# Redesigning an antibody against a DUF1579 protein

The target is a DUF1579 domain-containing protein from Hyphomicrobiales, or possibly one domain of it: MDLYGWLVGSWEMQTVRHLDDGTTEESTGEIHFGWVLEGRAIQDIWIRPKRPAPSTMYGTTLRIFDPGIGGWHIIWSDPLNQDYSRQIGRAEGKDIVQVGEDSRGLKARWRFTEITADSFHWIGEERPSDSDPWQITYEHFARRTGP

The starting antibody Fv, with each chain numbered sequentially: VH: QVQLQQSDAELVKPGASVKISCKASGYTFTSYNMHWAKQKPEQGLEWIGYIRPISGLTKYNEKFKGKATLTADKSSSTAYMQLNSLTSEDSAVYFCKRYRGRHWGQGTTLTVSS VL: DIQMTQSPASLSVSVGETVTITCRASENVSFLVAWYQQKQGKSPQLLVYATSFLPDGVPSRFSGSGSGTQYSLKINSLQSEDFGSYYCQHLKGGPYTFGGGTRLEIK

Computed backbone of the complex, before any changes:
Amino acid sequence: MDLYGWLVGSWEMQTVRHLDDGTTEESTGEIHFGWVLEGRAIQDIWIRPKRPAPSTMYGTTLRIFDPGIGGWHIIWSDPLNQDYSRQIGRAEGKDIVQVGEDSRGLKARWRFTEITADSFHWIGEERPSDSDPWQITYEHFARRTGP
Amino acid sequence: QVQLQQSDAELVKPGASVKISCKASGYTFTSYNMHWAKQKPEQGLEWIGYIRPISGLTKYNEKFKGKATLTADKSSSTAYMQLNSLTSEDSAVYFCKRYRGRHWGQGTTLTVSS
Amino acid sequence: DIQMTQSPASLSVSVGETVTITCRASENVSFLVAWYQQKQGKSPQLLVYATSFLPDGVPSRFSGSGSGTQYSLKINSLQSEDFGSYYCQHLKGGPYTFGGGTRLEIK
């Protein structure tokens, strides 16, 4: 039920983008989580790179529990890039796994791993179809910066 | 769970070539880069390069370009490193390791002796 | 190439003590530092990645820290199974250079 409540507060992240040739590019970011809809949902504001640098991604995720499916609806919106996606989130052991499609129709999997009270390792993966292997596209290494 | 099983130790003569294998199990082989490293007894570890199994794309430490050739066979979940024109300087233990993998391969000892 | 200068080269300590091992990179490596443990006759194992993240199964007495060019591995309340060699590595770009190693001996 309270799968995401530990995220509430502010976070700073360091980001690794995985390119097609296996090389990487590094960046920064920040994320802010809060309860909305009188506690019925959790929402984030996701900003990359970290301010005051001009944003290349500035979006929001709404996460709402649905007891009918035993999971969370996840709705991502980034108006800077016109990027919108839907996923379903569930616990998987100590991790959180979120699966759906991006706006290009690629299968997407977003995982929160190595979770502590003040850190997490987020892994973004994609594949063209369910028969293809997952490929890592982004990693975020997050540290809590405030309540 | 995740295992990287390397081929047996090799004893070879100078000028020969050798091909070391690294068979992966317990994860999706094509989802992670496979790295290789060299360790000599009196020296530390050296990074050789990686291969992306999904595409076959490789990156090498310049020191090992021409010496090492990395390949992968998706159907057998096996990565390979070929070492050419062997000299005594190539005598070492060679490891494979998965990107972010906790456990490396067990190592393959190569001895180049006349 | 980015060099990783690791210190000390060796260290003798007693069980229960706290140990700190350091690596200095010749250039900014942007938190992309890993630490490995290698016991005699064995292959290395990952202990810490991205400066301070511990993979599942690594004891919480290990911790990593650092930024820019300076990074540390700390072992709190050393256990007898912790002796061996320790290596840092940067993953900023190729070649992905390792530190020279630290041999940790139990006094």
């Amino acid at each position: 039920m309270d799968l995401y409540g530990w995220l509430v507060g502010s976070w700073e992240m360091q980001t690794v983008r995985h390119l097609d040739d296996g090389t990487t590019e590094e960046s920064t970011g920040e994320i802010h989580f809060g309860w909305v809809l009188e506690g019925r949902a959790i929402q984030d504001i996701w900003i990359r790179p970290k301010r005051p640098a001009p944003s290349t991604m500035y979006g929001t995720t709404l996460r709402i529990f649905d007891p009918g499916i035993g999971g969370w609806h996840i709705i991502w919106s980034d108006p800077l890039n016109q990027d919108y996606s839907r996923q379903i989130g569930r616990a998987e052991g100590k991790d959180i796994v979120q699966v759906g499609e991006d706006s290009r129709g690629l299968k997407a999997r977003w995982r929160f791993t190595e979770i502590t009270a003040d850190s997490f390792h987020w892994i973004g993966e994609e594949r063209p179809s369910d028969s293809d292997p997952w490929q890592i596209t982004y990693e975020h290494f997050a540290r809590r910066t405030g309540p | 769970q995740v295992q990287l099983q390397q081929s047996d130790a090799e004893l070879v003569k100078p000028g020969a070539s050798v091909k070391i294998s690294c068979k992966a199990s317990g994860y999706t082989f094509t989802s992670y880069n496979m790295h290789w490293a060299k360790q000599k007894p009196e020296q530390g570890l050296e990074w050789i390069g990686y291969i992306r199994p999904i595409s076959g794309l490789t990156k090498y430490n310049e020191k090992f370009k021409g010496k090492a050739t990395l390949t992968a066979d998706k159907s057998s979940s096996t990565a390979y490193m070929q070492l050419n024109s062997l000299t005594s300087e190539d005598s070492a233990v060679y490891f494979c390791k998965r990107y972010r993998g906790r456990h490396w391969g067990q190592g393959t000892t190569l001895t180049v002796s006349s | 190439d980015i060099q990783m200068t690791q210190s000390p080269a060796s260290l003798s300590v007693s069980v229960g003590e706290t140990v700190t091992i350091t690596c200095r990179a010749s250039e900014n490596v942007s938190f992309l530092v890993a630490w490995y443990q290698q016991k005699q006759g064995k292959s290395p194992q990952l202990l810490v990645y991205a400066t301070s993240f511990l993979p599942d199964g690594v004891p919480s007495r290990f911790s990593g820290s650092g930024s820019g060019t300076q990074y540390s591995l700390k072992i709190n309340s050393l256990q007898s199974e912790d002796f061996g060699s320790y290596y840092c590595q940067h993953l900023k770009g190729g070649p992905y250079t390792f530190g020279g190693g630290t041999r940790l001996e139990i006094k």

All structures and binding outcomes here are computed predictions, and experiments could show something different.

## 1. What does heavy Phe29Leu do?

Heavy Phe29 sits in CDR-H1 and has no consistent contact with the target. With leucine there, the design ranks better and becomes the current lead.

Leucine makes no lasting contact either. Elsewhere, light Ser30 now rests against target Glu26, while heavy Arg52 leaves target Gly22. The benefit is probably indirect.

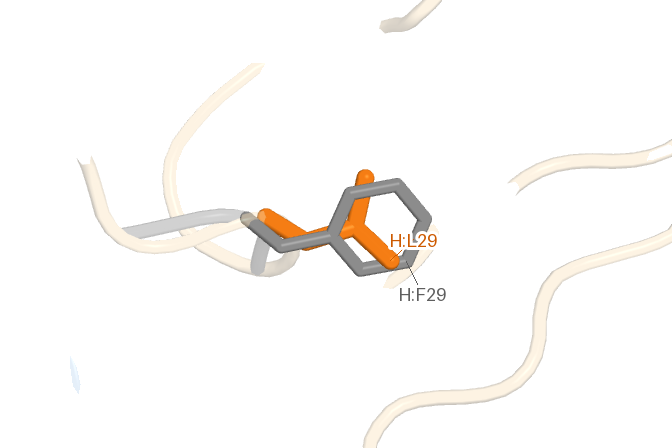
Heavy Phe29Leu, with the old side chain gray and the new one orange; target residues, blue in close-ups, are too distant to appear. These views use one predicted model apiece and draw its polar contacts as dashes; only those that persist from model to model count as bonds in the text.

## 2. How does heavy Arg100Lys fare?

In CDR-H3, heavy Arg100 forms a salt bridge with target Glu139, touches and hydrogen-bonds to target His121, and lies near the like-charged target Arg111. The modelled interface deteriorates sharply with lysine.

The salt bridge and His121 packing survive, but the hydrogen bond goes. Charge alone seems insufficient, and lysine's compact charged tip may suit this spot poorly.

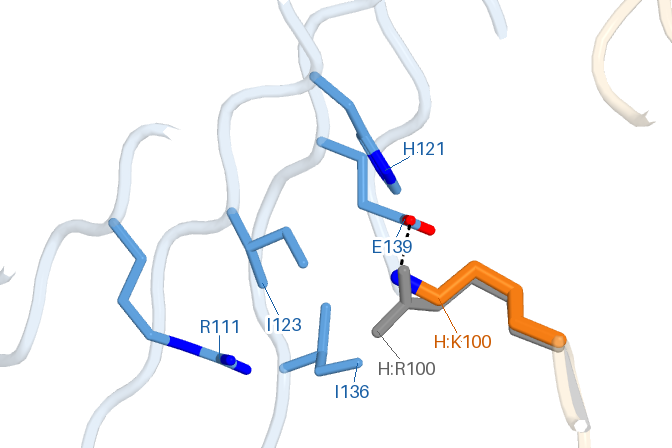
Heavy Arg100Lys beside target Arg111, His121 and Glu139.

## 3. What comes of heavy Tyr99Pro with light Ser30Pro/Leu54Val?

Heavy Tyr99 in CDR-H3 lies against target His18 and Glu139, hydrogen-bonding to the latter. Light Ser30 in CDR-L1 meets target Glu26, and light Leu54 in CDR-L2 grazes target Glu114. This trial ranks far worse than the current lead.

No reliable binding arrangement emerges. Losing the tyrosine or constraining two loops with proline could be responsible.

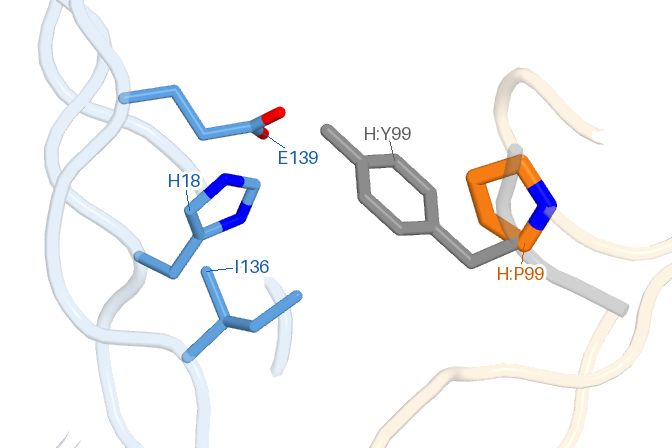
Heavy Tyr99Pro with target His18, Ile136 and Glu139.

## 4. What happens with heavy Ser31Asp/Tyr50His/Leu57Phe?

Heavy Ser31 in CDR-H1 hydrogen-bonds to the backbone of target Trp134. In CDR-H2, heavy Tyr50 bonds to the target's Asp21 backbone and touches its Gly22, while heavy Leu57 leans on that same aspartate. Together, the changes rank far worse.

The antibody cannot be placed with confidence. Disrupted backbone hydrogen bonds are a plausible cause, though no single change can be blamed.

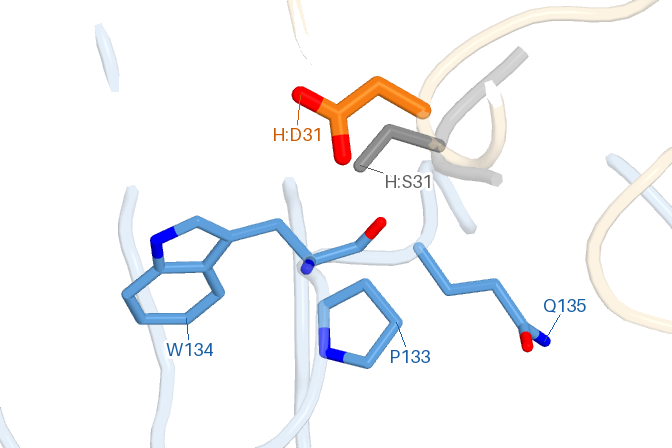
Heavy Ser31Asp near target Pro133, Trp134 and Gln135.

## 5. Where does heavy Tyr50Phe with light Tyr49Thr/Asp56Glu land?

Heavy Tyr50 contacts target Asp21 and Gly22. Light Tyr49, a framework residue, sits against target His121 and Phe141 and hydrogen-bonds to the histidine. Light Asp56 in CDR-L2 lies near the similarly negative target Glu114. The modelled interface deteriorates greatly.

Light Glu56 gains a salt bridge to target Lys94, but both tyrosine hydrogen bonds disappear, and light Thr49 reaches only target Phe141. Those losses may outweigh the new charge pair.

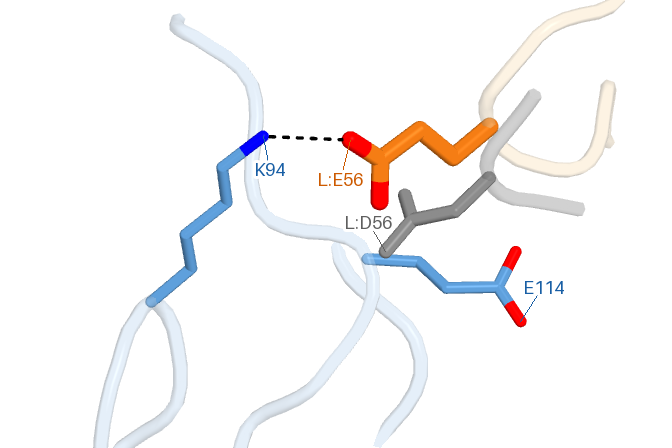
Light Asp56Glu with target Lys94 and Glu114.

## 6. What is the effect of heavy Tyr50Lys/Tyr99Trp?

Both tyrosines combine packing with a hydrogen bond, heavy Tyr50 at target Asp21 and Gly22, and heavy Tyr99 at target His18 and Glu139. Replacing them ranks worse than the current lead.

Heavy Lys50 bonds to the target's Gly22 backbone. Heavy Trp99 preserves the packing but lacks the bond to target Glu139, which may account for part of the decline.

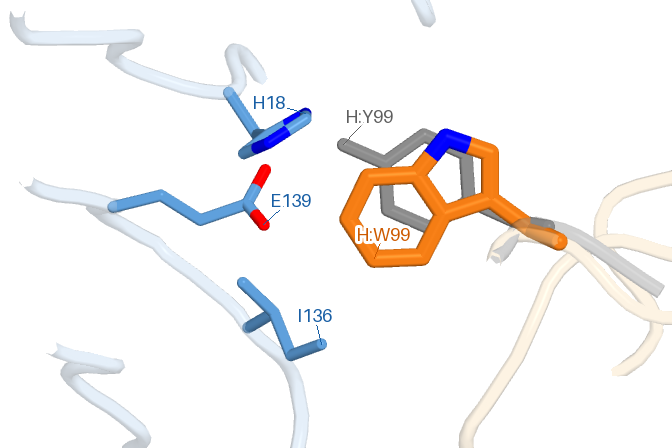
Heavy Tyr99Trp beside target His18, Ile136 and Glu139.

## 7. What does light Tyr49Phe do?

This change removes only the hydroxyl from light Tyr49, which hydrogen-bonds to target His121 and touches both it and target Phe141. The design ranks far worse.

Phenylalanine keeps both ring contacts without the hydrogen bond. Some packing also changes elsewhere, but this isolated substitution suggests that the hydroxyl matters for predicted binding.

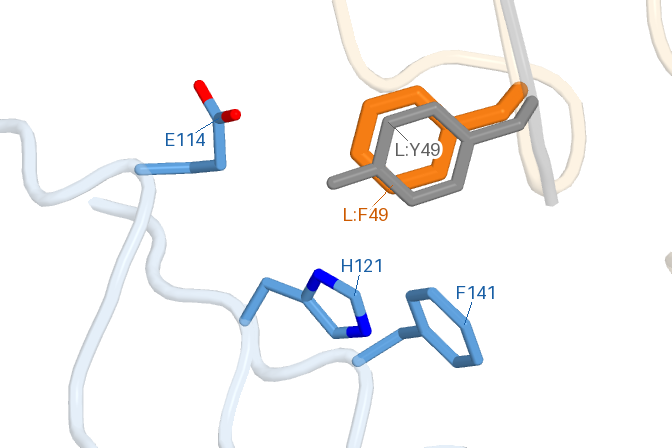
Light Tyr49Phe with target Glu114, His121 and Phe141.

## 8. How does heavy Tyr32Trp with light Phe31Gln/Tyr49Ile compare?

Heavy Tyr32 in CDR-H1 rests on target Ile136. Light Phe31 in CDR-L1 covers target Gln14, Val16 and Phe141, and light Tyr49 engages target His121 and Phe141. The modelled interface deteriorates severely.

The complex is too uncertain to assign new contacts. Losing the light Tyr49 hydroxyl might suffice, and stripping aromatic rings from around target Phe141 could add to the cost.

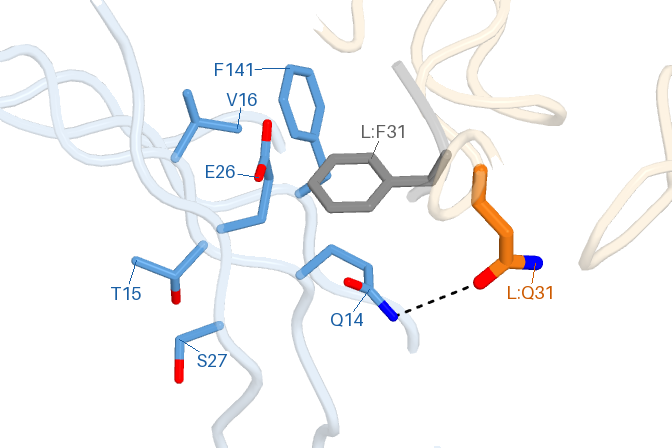
Light Phe31Gln among target Gln14, Val16, Glu26 and Phe141.

## 9. What follows from heavy Arg52Lys/Ile54Tyr/Gly101Ala?

In CDR-H2, heavy Arg52 touches target Asp20 and bonds to its backbone, while heavy Ile54 meets target Pro133 and Gln135. Heavy Gly101 in CDR-H3 has no persistent target contact. The combination ranks better, and all three changes join the current lead.

Heavy Tyr54 keeps isoleucine's partners, heavy Lys52 just brushes target Gln135, and heavy Ala101 stays out of regular contact. Heavy Tyr50 also loses its bond to target Asp21 and its packing against target Gly22. An aromatic ring against proline could compensate, but the trial does not isolate that effect.

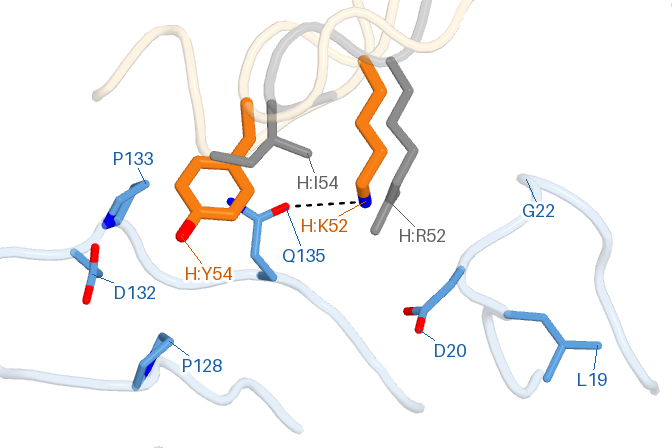
Heavy Arg52Lys/Ile54Tyr near target Asp20, Pro133 and Gln135.

## 10. How does heavy Arg100Leu/Arg102Lys fare?

In the current lead, heavy Arg100 forms a salt bridge with target Glu139, while its CDR-H3 neighbor Arg102 has no stable target partner. The modelled interface improves, so both changes are carried forward.

Heavy Leu100 gives up the salt bridge and nestles against target His121, and heavy Lys102 remains unengaged. Since lysine at heavy 100 keeps the bridge yet fares poorly, fit may matter more than charge there. The change at heavy 102 could also contribute.

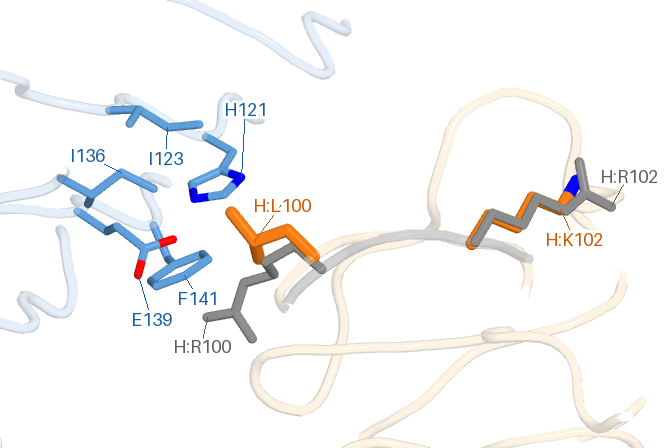
Heavy Arg100Leu/Arg102Lys with target His121, Ile123, Ile136 and Glu139.

## 11. What comes of heavy Tyr54Asp with light Pro55Ala?

Heavy Tyr54 lies against target Pro133 and Gln135, and light Pro55 in CDR-L2 skims target Glu114. Compared with the current lead, this pair ranks far worse.

The antibody shifts, and heavy Asp54 forms a salt bridge with target Arg127. CDR-H1 finds new hydrogen bonds but loses its hold on target Pro133 through Gln135. Trading a ring for a charge may favor this poorer placement.

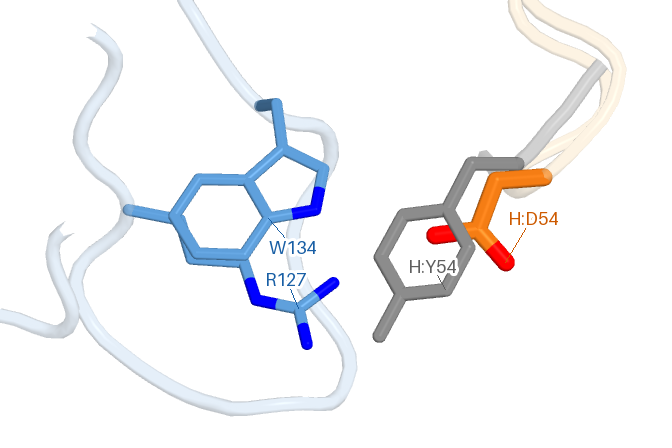
Heavy Tyr54Asp near target Arg127 and Trp134, with the old binder overlaid on the new pose.

## 12. What happens with heavy Ser31Asn/Tyr99His?

Heavy Ser31 bonds to the target's Trp134 backbone, and heavy Tyr99 engages target His18 and Glu139. With both replaced, the modelled interface deteriorates steeply.

Heavy Asn31 hydrogen-bonds to target Glu92, Arg109 and Arg111, but heavy His99 holds no steady contact, and CDR-H2 lets go of target Asp21. The new bonds apparently cannot replace the original arrangement.

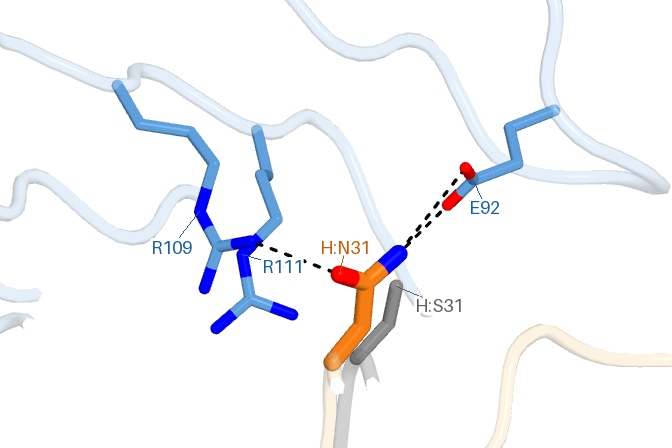
Heavy Ser31Asn with target Glu92, Arg109 and Arg111, the old binder superimposed on the new pose.

## 13. What does light Tyr96Phe do?

Light Tyr96 in CDR-L3 only just reaches target Gly22. Without its hydroxyl, the design ranks about the same, and the current lead stays.

Phenylalanine makes no sustained target contact, suggesting that the original touch contributes little.

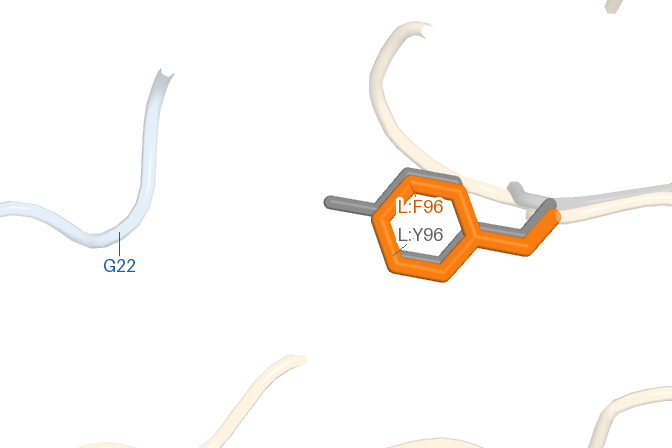
Light Tyr96Phe near target Gly22.

## 14. What about light Tyr96Val?

Here a small branched side chain replaces the ring that grazes target Gly22. The modelled interface is essentially unchanged, and the tyrosine is retained.

Valine has no regular target partner either, so the ring also appears dispensable.

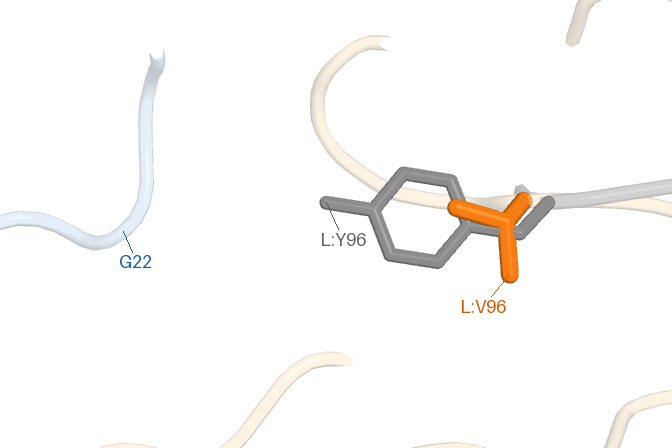
Light Tyr96Val near target Gly22.

## What this target wants from a binder

The best design comes from trial 10 and carries heavy Phe29Leu/Arg52Lys/Ile54Tyr/Arg100Leu/Gly101Ala/Arg102Lys, with the light chain unchanged. It ranks far better than the start, and its interface is confidently predicted.

Its sequence: VH: QVQLQQSDAELVKPGASVKISCKASGYTLTSYNMHWAKQKPEQGLEWIGYIKPYSGLTKYNEKFKGKATLTADKSSSTAYMQLNSLTSEDSAVYFCKRYLAKHWGQGTTLTVSS VL: DIQMTQSPASLSVSVGETVTITCRASENVSFLVAWYQQKQGKSPQLLVYATSFLPDGVPSRFSGSGSGTQYSLKINSLQSEDFGSYYCQHLKGGPYTFGGGTRLEIK

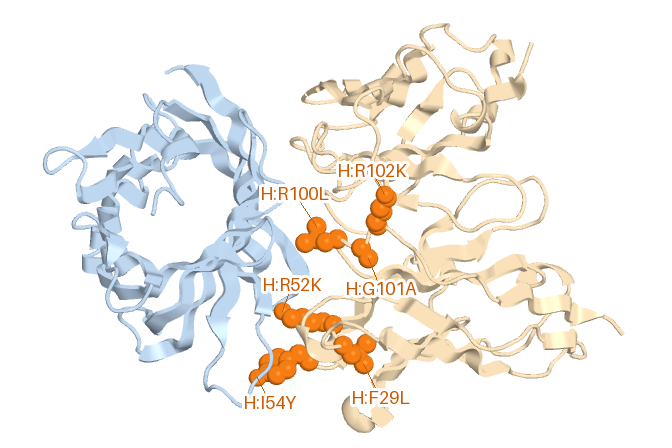
The final complex, with the target pale blue, the antibody pale orange and the changed side chains as orange spheres.

The predictions favor aromatic side chains across the target's strands, supported by specific hydrogen bonds. Light Phe31, Tyr49 and Phe53 gather around target Phe141, and the clearest requirement is the light Tyr49 hydroxyl facing target His121. Heavy Tyr99 plays a similar part at target His18 and Glu139. Every design replacing it ranks worse, though always with other changes present. At heavy 100, the preferred design puts uncharged leucine against target His121.

Around target Pro133 through Ile136, the predictions favor tyrosines at heavy 32 and 54, with heavy Thr30 and Ser31 supplying hydrogen bonds. Heavy Tyr50, Leu57 and Lys59 hold target Asp21 and Gly22, while light Asp56 and Lys92 pair with the opposite charges of target Lys94 and Glu26.

The changes most clearly disfavored are lysine at heavy 100 and loss of the light Tyr49 hydroxyl. Combined changes also argue, less firmly, against new prolines in contacting loops and aspartate at heavy 31 or 54. Light 96 tolerates both substitutions tried. Overall, predicted binding seems to depend more on well-placed rings and their hydrogen bonds than on added salt bridges.